The site on small ribosomal subunit protein bS20, from a Bacillota bacterium, poses a problem of mixed chemistry. Its largely helical surface sets alanine, leucine and isoleucine among lysines and glutamates, so a binder must cover a nonpolar patch while leaving nearby charges paired or in water. Our binder is a nanobody. All structures here, and the outcomes drawn from them, are computed rather than measured.

Target sequence: MANIKSQIKRIEVGERNNAHHSARKSETRTQVKKAELAIAAKNKEAAAVEVNKAISLLDKLSQDGIISTNSANRKKAHLQGELAAL

Starting nanobody: QVQLQESGGGLVQAGGSLRLSCAASGRTASSYPMGWFRQAPGKEREFVATVDSSGSVTVYADFVKGRFTLSRDNAKNMVYLQMNSLKPEDTAVYYCGAGAVGPGGRPSGGFAYWGQGTQVTVSS

In silico complex, binder last:
Amino acid sequence: MANIKSQIKRIEVGERNNAHHSARKSETRTQVKKAELAIAAKNKEAAAVEVNKAISLLDKLSQDGIISTNSANRKKAHLQGELAAL
Amino acid sequence: QVQLQESGGGLVQAGGSLRLSCAASGRTASSYPMGWFRQAPGKEREFVATVDSSGSVTVYADFVKGRFTLSRDNAKNMVYLQMNSLKPEDTAVYYCGAGAVGPGGRPSGGFAYWGQGTQVTVSS
């Protein structure tokens, strides 16, 4: 029979990990929104800065296994394409 | 359709402050990213600051350097630009703009709705 204290500890670790992953995803979504706003504003300099920040966060999430490589690559390719069209 | 009306422009001495307001009307005015752009004589319209539809994410042009603060109040359909430490270089017509697509659409289509503009003149 599994130890109740051991089961509680596993639940608490899982909740901390989920909260940490959610915070990093939220930070990344915010940065992607900033990049898209800068692109909409047609300012090449601001867009390049915000896109590069978004790419870095997407790479880190992918490297840590929080999002799939395919998801990260699609979002990066979209942002880079939008930036290049400016 | 979205209609935009700017106010709050005027003449101010360098170092002074102005607060620009943009009243948005239309069924889905709160659904658009919004922002401020400016155009000085003989220049193309340039980006100043933009905010997403929720009001939580803002982007500023580099020349702002913390002097301007953009905010929006979706309950009142208002967007504000607080301009501090004004310089003669800030002299321009300031336009309120709204994006071409609402929530769930990408803002890559740029800004499609514009107000009439409000003159800001900063004397040295």
């Amino acid at each position: 029979m599994a130890n109740i204290k051991s089961q509680i500890k596993r639940i608490e670790v899982g909740e901390r990990n989920n909260a940490h992953h959610s915070a990093r995803k939220s930070e990344t979504r915010t940065q992607v929104k900033k990049a898209e706003l800068a692109i909409a504003a047609k300012n090449k300099e601001a867009a390049a800065v915000e896109v590069n920040k978004a790419i870095s966060l997407l790479d880190k999430l992918s490297q840590d296994g929080i999002i799939s490589t395919n998801s990260a690559n699609r979002k990066k390719a979209h942002l880079q394409g939008e930036l290049a069209a400016l | 359709q979205v209609q935009l009306q700017e106010s709050g422009g005027g003449l101010v001495q360098a170092g002074g402050s102005l607060r620009l307001s943009c009243a948005a009307s239309g069924r889905t005015a709160s659904s658009y990213p919004m922002g401020w752009f400016r155009q000085a004589p003989g220049k193309e319209r340039e980006f100043v600051a933009t905010v997403d539809s929720s009001g939580s994410v803002t982007v500023y042009a580099d020349f702002v350097k913390g002097r301007f603060t953009l905010s929006r109040d979706n309950a009142k359909n208002m967007v504000y630009l607080q301009m501090n430490s004004l310089k003669p270089e800030d002299t321009a017509v300031y336009y309120c703009g709204a994006g071409a697509v609402g929530p769930g659409g990408r803002p890559s289509g740029g800004f499609a709705y514009w107000g009439q503009g409000t003159q800001v003149t900063v004397s040295s």

Initially, the binder's framework residues F37 and F47 meet target A41. In CDR2, D52 forms a salt bridge with target K33, while V57 and V59 lie against target K34 and L37. In CDR3, R106 pairs with target E36, P107 rests on target E36 and A40, and F111 covers target A40 and A41. Each variant is built from the current lead, and its edits carry forward only if it takes over.

## Variant 1

Does G110R cost us any predicted binding?

Prediction: Yes, a great deal. In CDR3, G110 grazes target A40 and K42, but with arginine there, no reliable complex emerges. The loop may lack room, or may need glycine's backbone freedom.

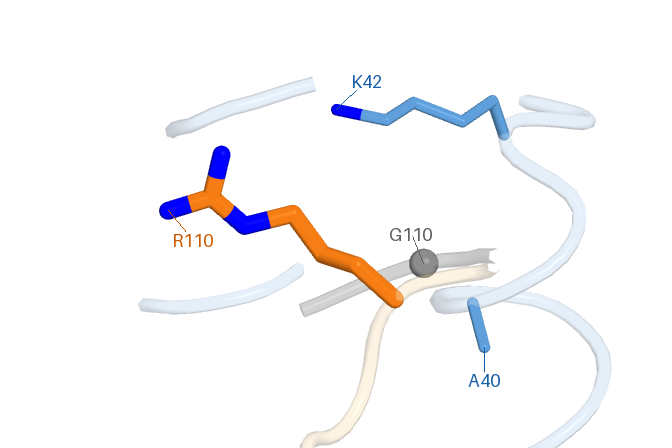
G110R beside target A40 and K42, with the old side chain in gray, the new in orange and target residues in blue. The close-ups each come from a single predicted structure, whose polar contacts are dashed; the text counts only contacts that most of the models share.

## Variant 2

Put plainly, does T28S+G99Q help or harm modelled binding?

Prediction: It helps, and this becomes the current lead. In CDR3, Q99 reaches target A40, where glycine made no lasting contact. CDR1 position 28 stays unengaged, so Q99 is the likelier contributor, though neither edit is tested alone. The gain comes despite binder R106 losing a hydrogen bond to target H78 and binder P107 leaving target E36.

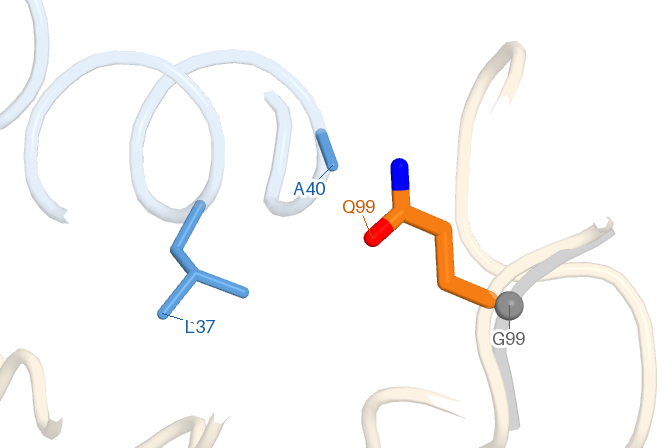
G99Q beside target L37 and A40.

## Variant 3

Is it true that G109V+G110A would leave predicted binding unaffected?

Prediction: No, it would drop sharply. In CDR3, V109 only brushes target A40, as glycine did, while A110 settles against target K42. These contacts do not explain the loss, but removing neighboring glycines may restrict the loop's shape.

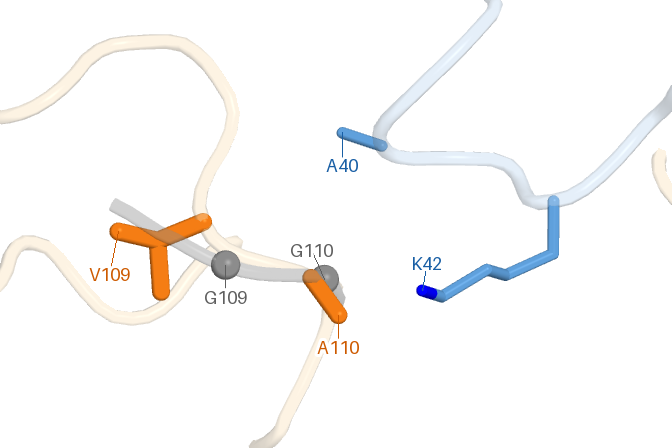
G109V+G110A beside target A40 and K42.

## Variant 4

Is P33A+D52G+G110Y+F111Y expected to increase affinity?

Prediction: No, a large decrease is expected. The nanobody has no dependable placement. D52G removes the charge that pairs with target K33, and G110Y adds bulk near target A40 and K42. Either could hurt, but the four edits cannot be judged separately.

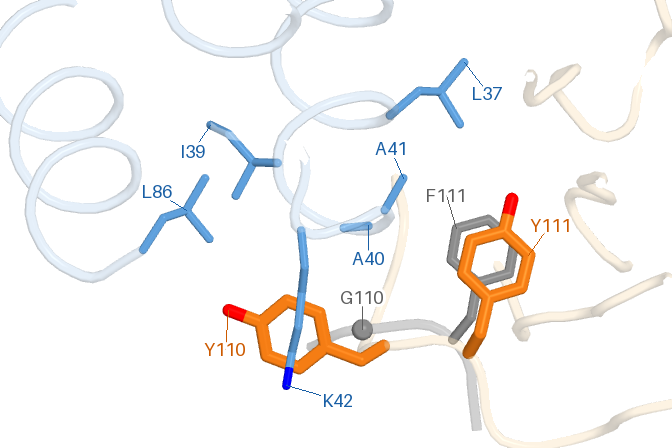
G110Y+F111Y with target residues including A40, A41 and K42.

## Variant 5

Claim: V51F+G109V and the current lead are predicted to bind about equally. True or false?

Prediction: False, the variant binds worse. CDR2 position 51 still only skims target L37, and binder position 109 shifts its faint contact from target A40 to K42. Binder R106 and P107 gain packing, so the contacts leave the decline unexplained.

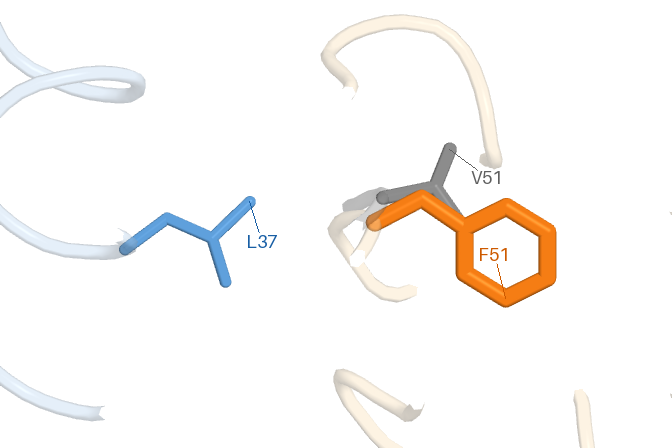
V51F beside target L37.

## Variant 6

Is S56G+Q99G+A100Y+G109D modelled as a weaker or stronger partner?

Prediction: Weaker, it appears. In CDR3, Y100 takes over the contact with target A40 that Q99 supplied. The nanobody shifts, gaining some packing elsewhere, but its F111 leaves target A41. Covering that alanine may matter more than the added contacts.

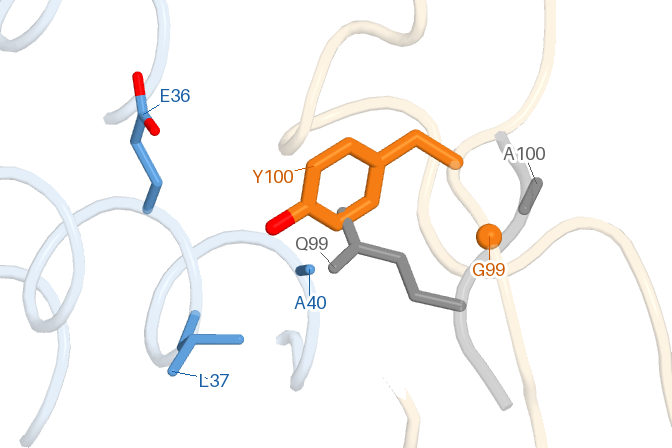
Q99G+A100Y beside target E36, L37 and A40.

## Variant 7

Does D52L+T58S+V59L+F111M cost us anything in computed binding?

Prediction: Yes, the loss is large. No credible binding arrangement is found. Leucine cannot replace binder D52's salt bridge to target K33, and methionine lacks the flat ring that covered target A40 and A41. Both are plausible causes, neither isolated.

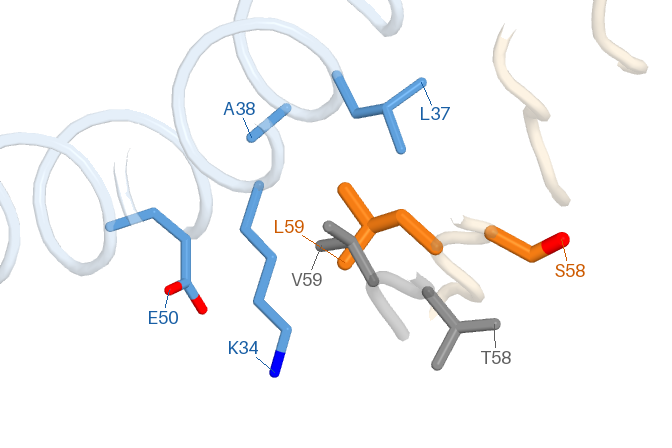
T58S+V59L beside target K34, L37, A38 and E50.

## Variant 8

Does V57S+V101I+G109E+F111W help or harm predicted binding?

Prediction: It harms it severely. In the current lead, binder V57 lies against target T30, K33, K34 and L37, and binder F111 covers the alanine pair. Both contact residues change, but without a trustworthy complex the cause stays open.

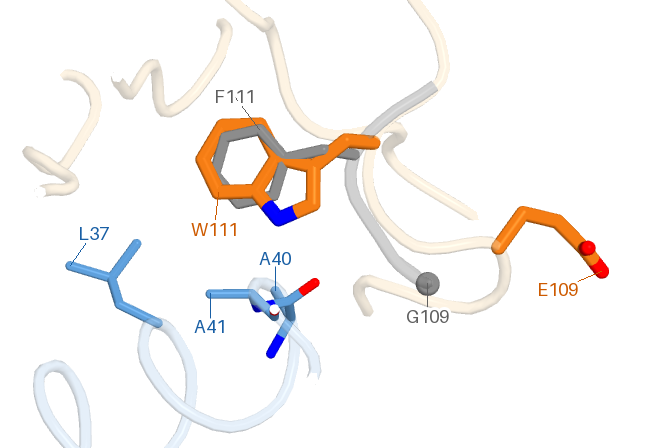
G109E+F111W laid onto the earlier design's pose, beside target L37, A40 and A41.

## Variant 9

Is it true that P33G+V59L+G110K+F111L would leave modelled binding unaffected?

Prediction: No, it would fall steeply. The model cannot place this variant with confidence. Lysine at binder position 110 brings bulk and positive charge near target K42, while F111L removes the ring over target A40 and A41. Either may contribute.

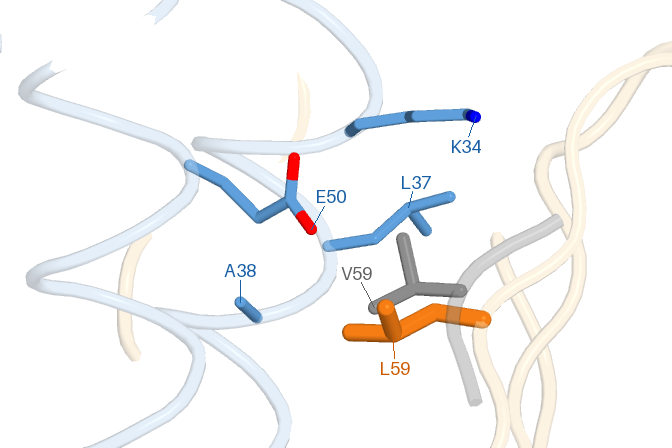
V59L beside target K34, L37, A38 and E50.

## Variant 10

Is T58W+G110V expected to raise affinity?

Prediction: No, a large drop is expected. Binder T58 and G110 only graze the target, at K34 and at A40 and K42 respectively, yet enlarging both leaves no convincing complex. A light contact need not mean spare room.

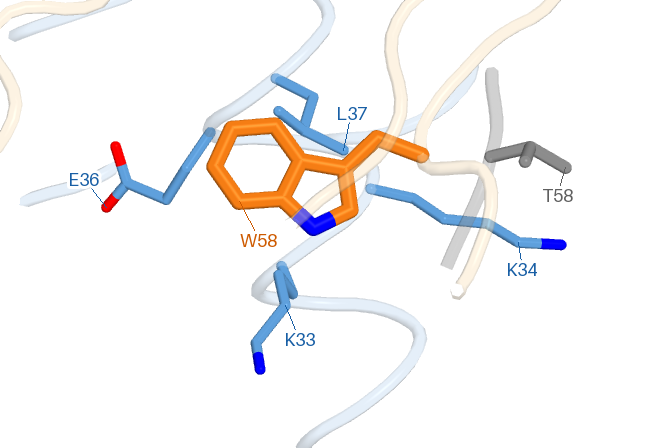
T58W laid onto the earlier design's pose, beside target K33, K34, E36 and L37.

## Variant 11

Claim: F111Y matches the current lead in predicted binding. True or false?

Prediction: False, it binds better and becomes the current lead. Tyrosine keeps the CDR3 ring over target A40 and A41, while binder T50 and D52 now press against target L37. No hydrogen bond to the target appears for the added hydroxyl, so the benefit may come from closer seating.

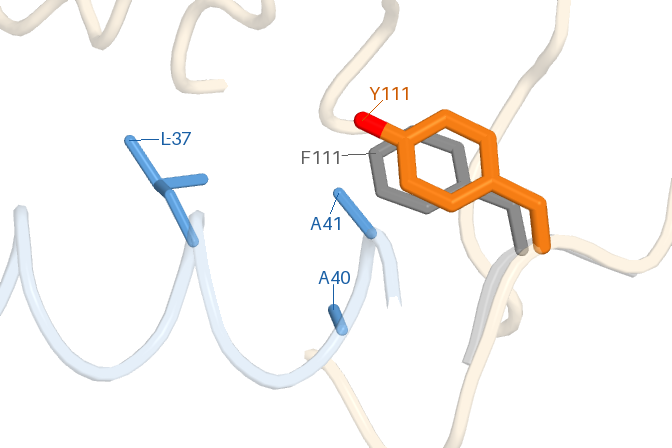
F111Y beside target L37, A40 and A41.

## Variant 12

Is V51A+Y111E predicted to be a weaker or stronger partner?

Prediction: Much weaker, it appears. No well-defined complex forms. Binder V51 hardly reached target L37, whereas binder Y111 covered target A40 and A41. Placing a carboxylate against those nonpolar residues is probably costly, though V51A may also disturb CDR2.

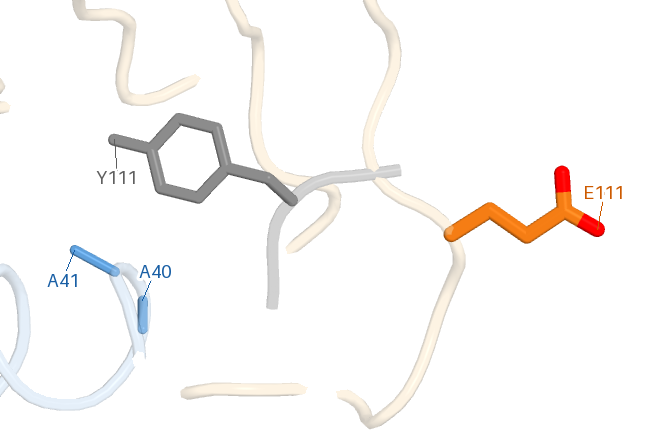
Y111E laid onto the earlier design's pose, beside target A40 and A41.

## Variant 13

Does T50I+D52N+T58A+G109S cost us any modelled binding?

Prediction: Yes, a lot. In CDR2, I50 adds contact with target A41, but neutral N52 loses the salt bridge to target K33. Binder F37 and V57 also lose packing. Asparagine resembles aspartate in shape, which hints that the charge matters, although other edits accompany it.

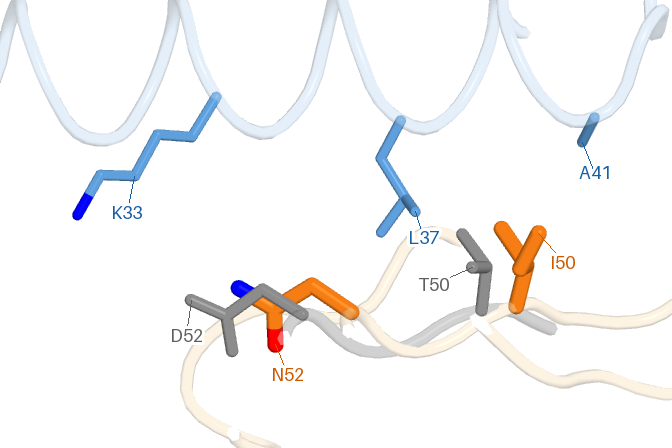
T50I+D52N beside target K33, L37 and A41.

## Variant 14

Is Y32R+V57A+P107L+G109R expected to increase affinity?

Prediction: Yes, an increase is expected, and this becomes the current lead. In CDR3, L107 lies against target E36, I39 and E82, where proline had no consistent contact. In CDR2, the smaller A57 retains only target K33, to which binder S56 now hydrogen-bonds. Neither new arginine steadily engages the target. Leucine's nonpolar reach is a plausible reason, but credit belongs to the set.

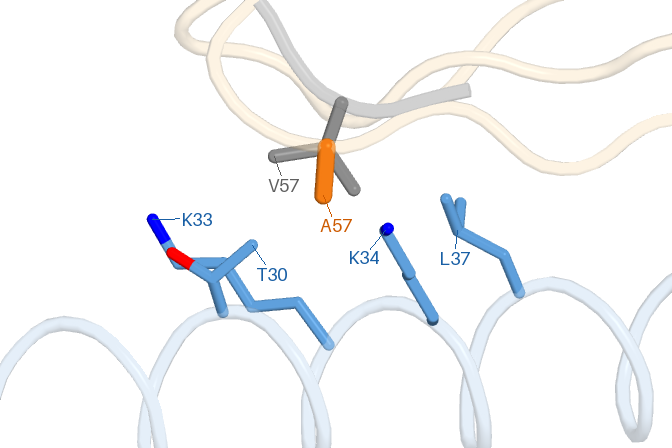
V57A beside target T30, K33, K34 and L37.

## Variant 15

Is it true that L107A+Y111L would leave computed binding unchanged?

Prediction: No, it would drop. Binder A107 touches target E36, I39 and A40 but no longer E82. Binder L111 merely brushes target A40 and leaves A41. New hydrogen bonds from binder S108 to target E82 apparently cannot offset the smaller side chains.

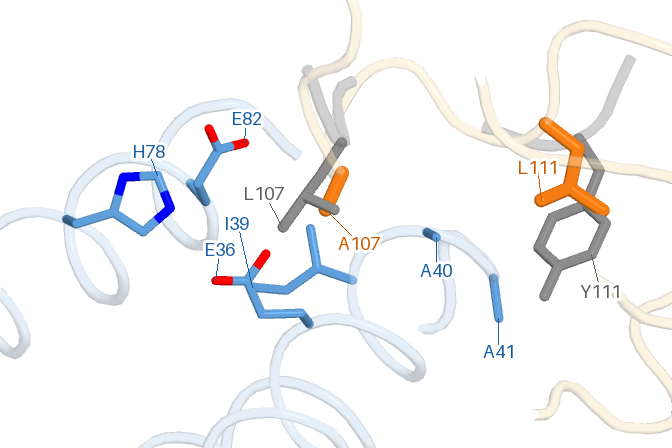
L107A+Y111L with target residues including I39, A40, A41 and E82.

## Variant 16

Is A29F+T58I+L107T+Y111W expected to improve affinity?

Prediction: No, a decrease is expected. Binder T107 hydrogen-bonds to target E36 but gives up I39 and E82. Binder W111 hydrogen-bonds to the backbone of target A40 instead of covering both alanines. Trading packing for hydrogen bonds may be unfavorable here, since polar groups must first shed water.

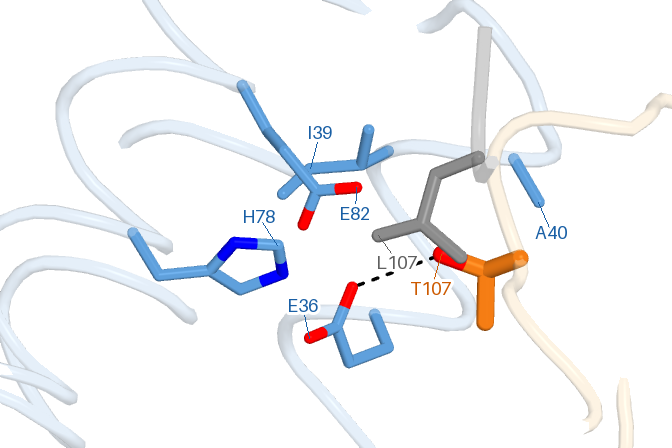
L107T with target residues including E36, I39 and E82.

## Variant 17

Claim: A57T+T58I+L107P+Y111F and the current lead have about equal predicted affinity. True or false?

Prediction: False, the variant binds worse. Binder T57 adds target K34 and L37, binder P107 adds target A40, and binder R106 pairs with target E82. Yet binder S56 loses its bond to target K33, and binder V59 leaves target E50. Y111F keeps the alanines covered but reverses an earlier gain, which may explain part of the decline.

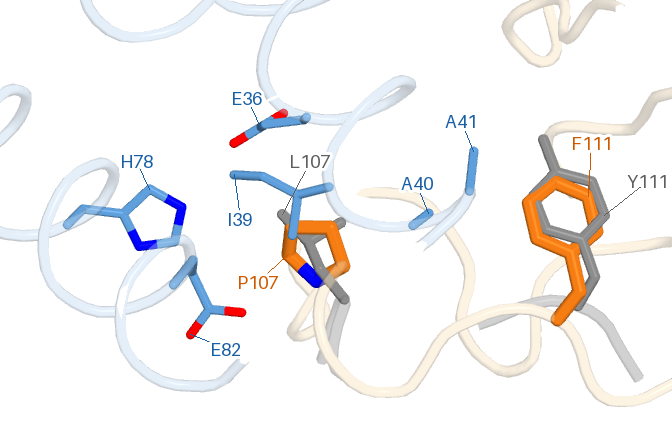
L107P+Y111F with target residues including I39, A40, A41 and E82.

## What the target wants

The best design is variant 14, predicted to bind far better than the start. It carries T28S+Y32R+V57A+G99Q+P107L+G109R+F111Y.

Final nanobody: QVQLQESGGGLVQAGGSLRLSCAASGRSASSRPMGWFRQAPGKEREFVATVDSSGSATVYADFVKGRFTLSRDNAKNMVYLQMNSLKPEDTAVYYCGAQAVGPGGRLSRGYAYWGQGTQVTVSS

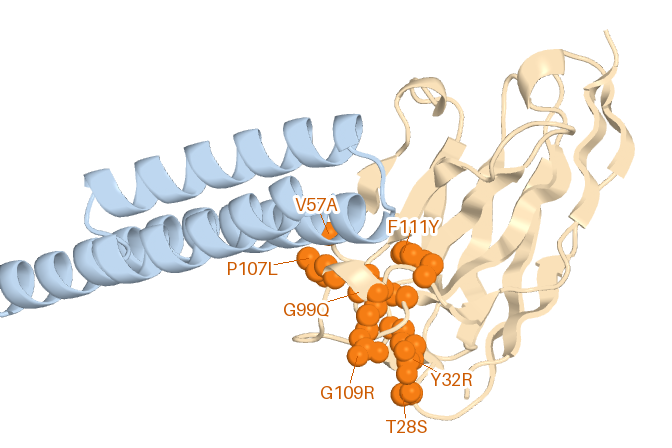
The final complex, with the target in pale blue, the binder in pale orange and side chains that differ from the start as orange spheres.

The predictions favor aromatic cover for target A40 and A41, supplied by binder F37, F47 and Y111, with Q99 alongside. Tyrosine over phenylalanine at position 111 is the only gain traced to a single edit. Binder L107 extends the packing to target E36, I39 and E82, while binder P33 and V59 offer nonpolar surfaces to target L37. Around target K33, the favored binder combination is a negative D52, a hydrogen-bonding S56 and a small A57.

The predictions also favor keeping binder G110 and D52: every variant replacing either fares far worse, although only G110R is tested alone. Nonaromatic residues or tryptophan at binder position 111 likewise appear only in losing combinations. Extra contacts alone are a poor guide, since several variants gain them and still lose predicted binding.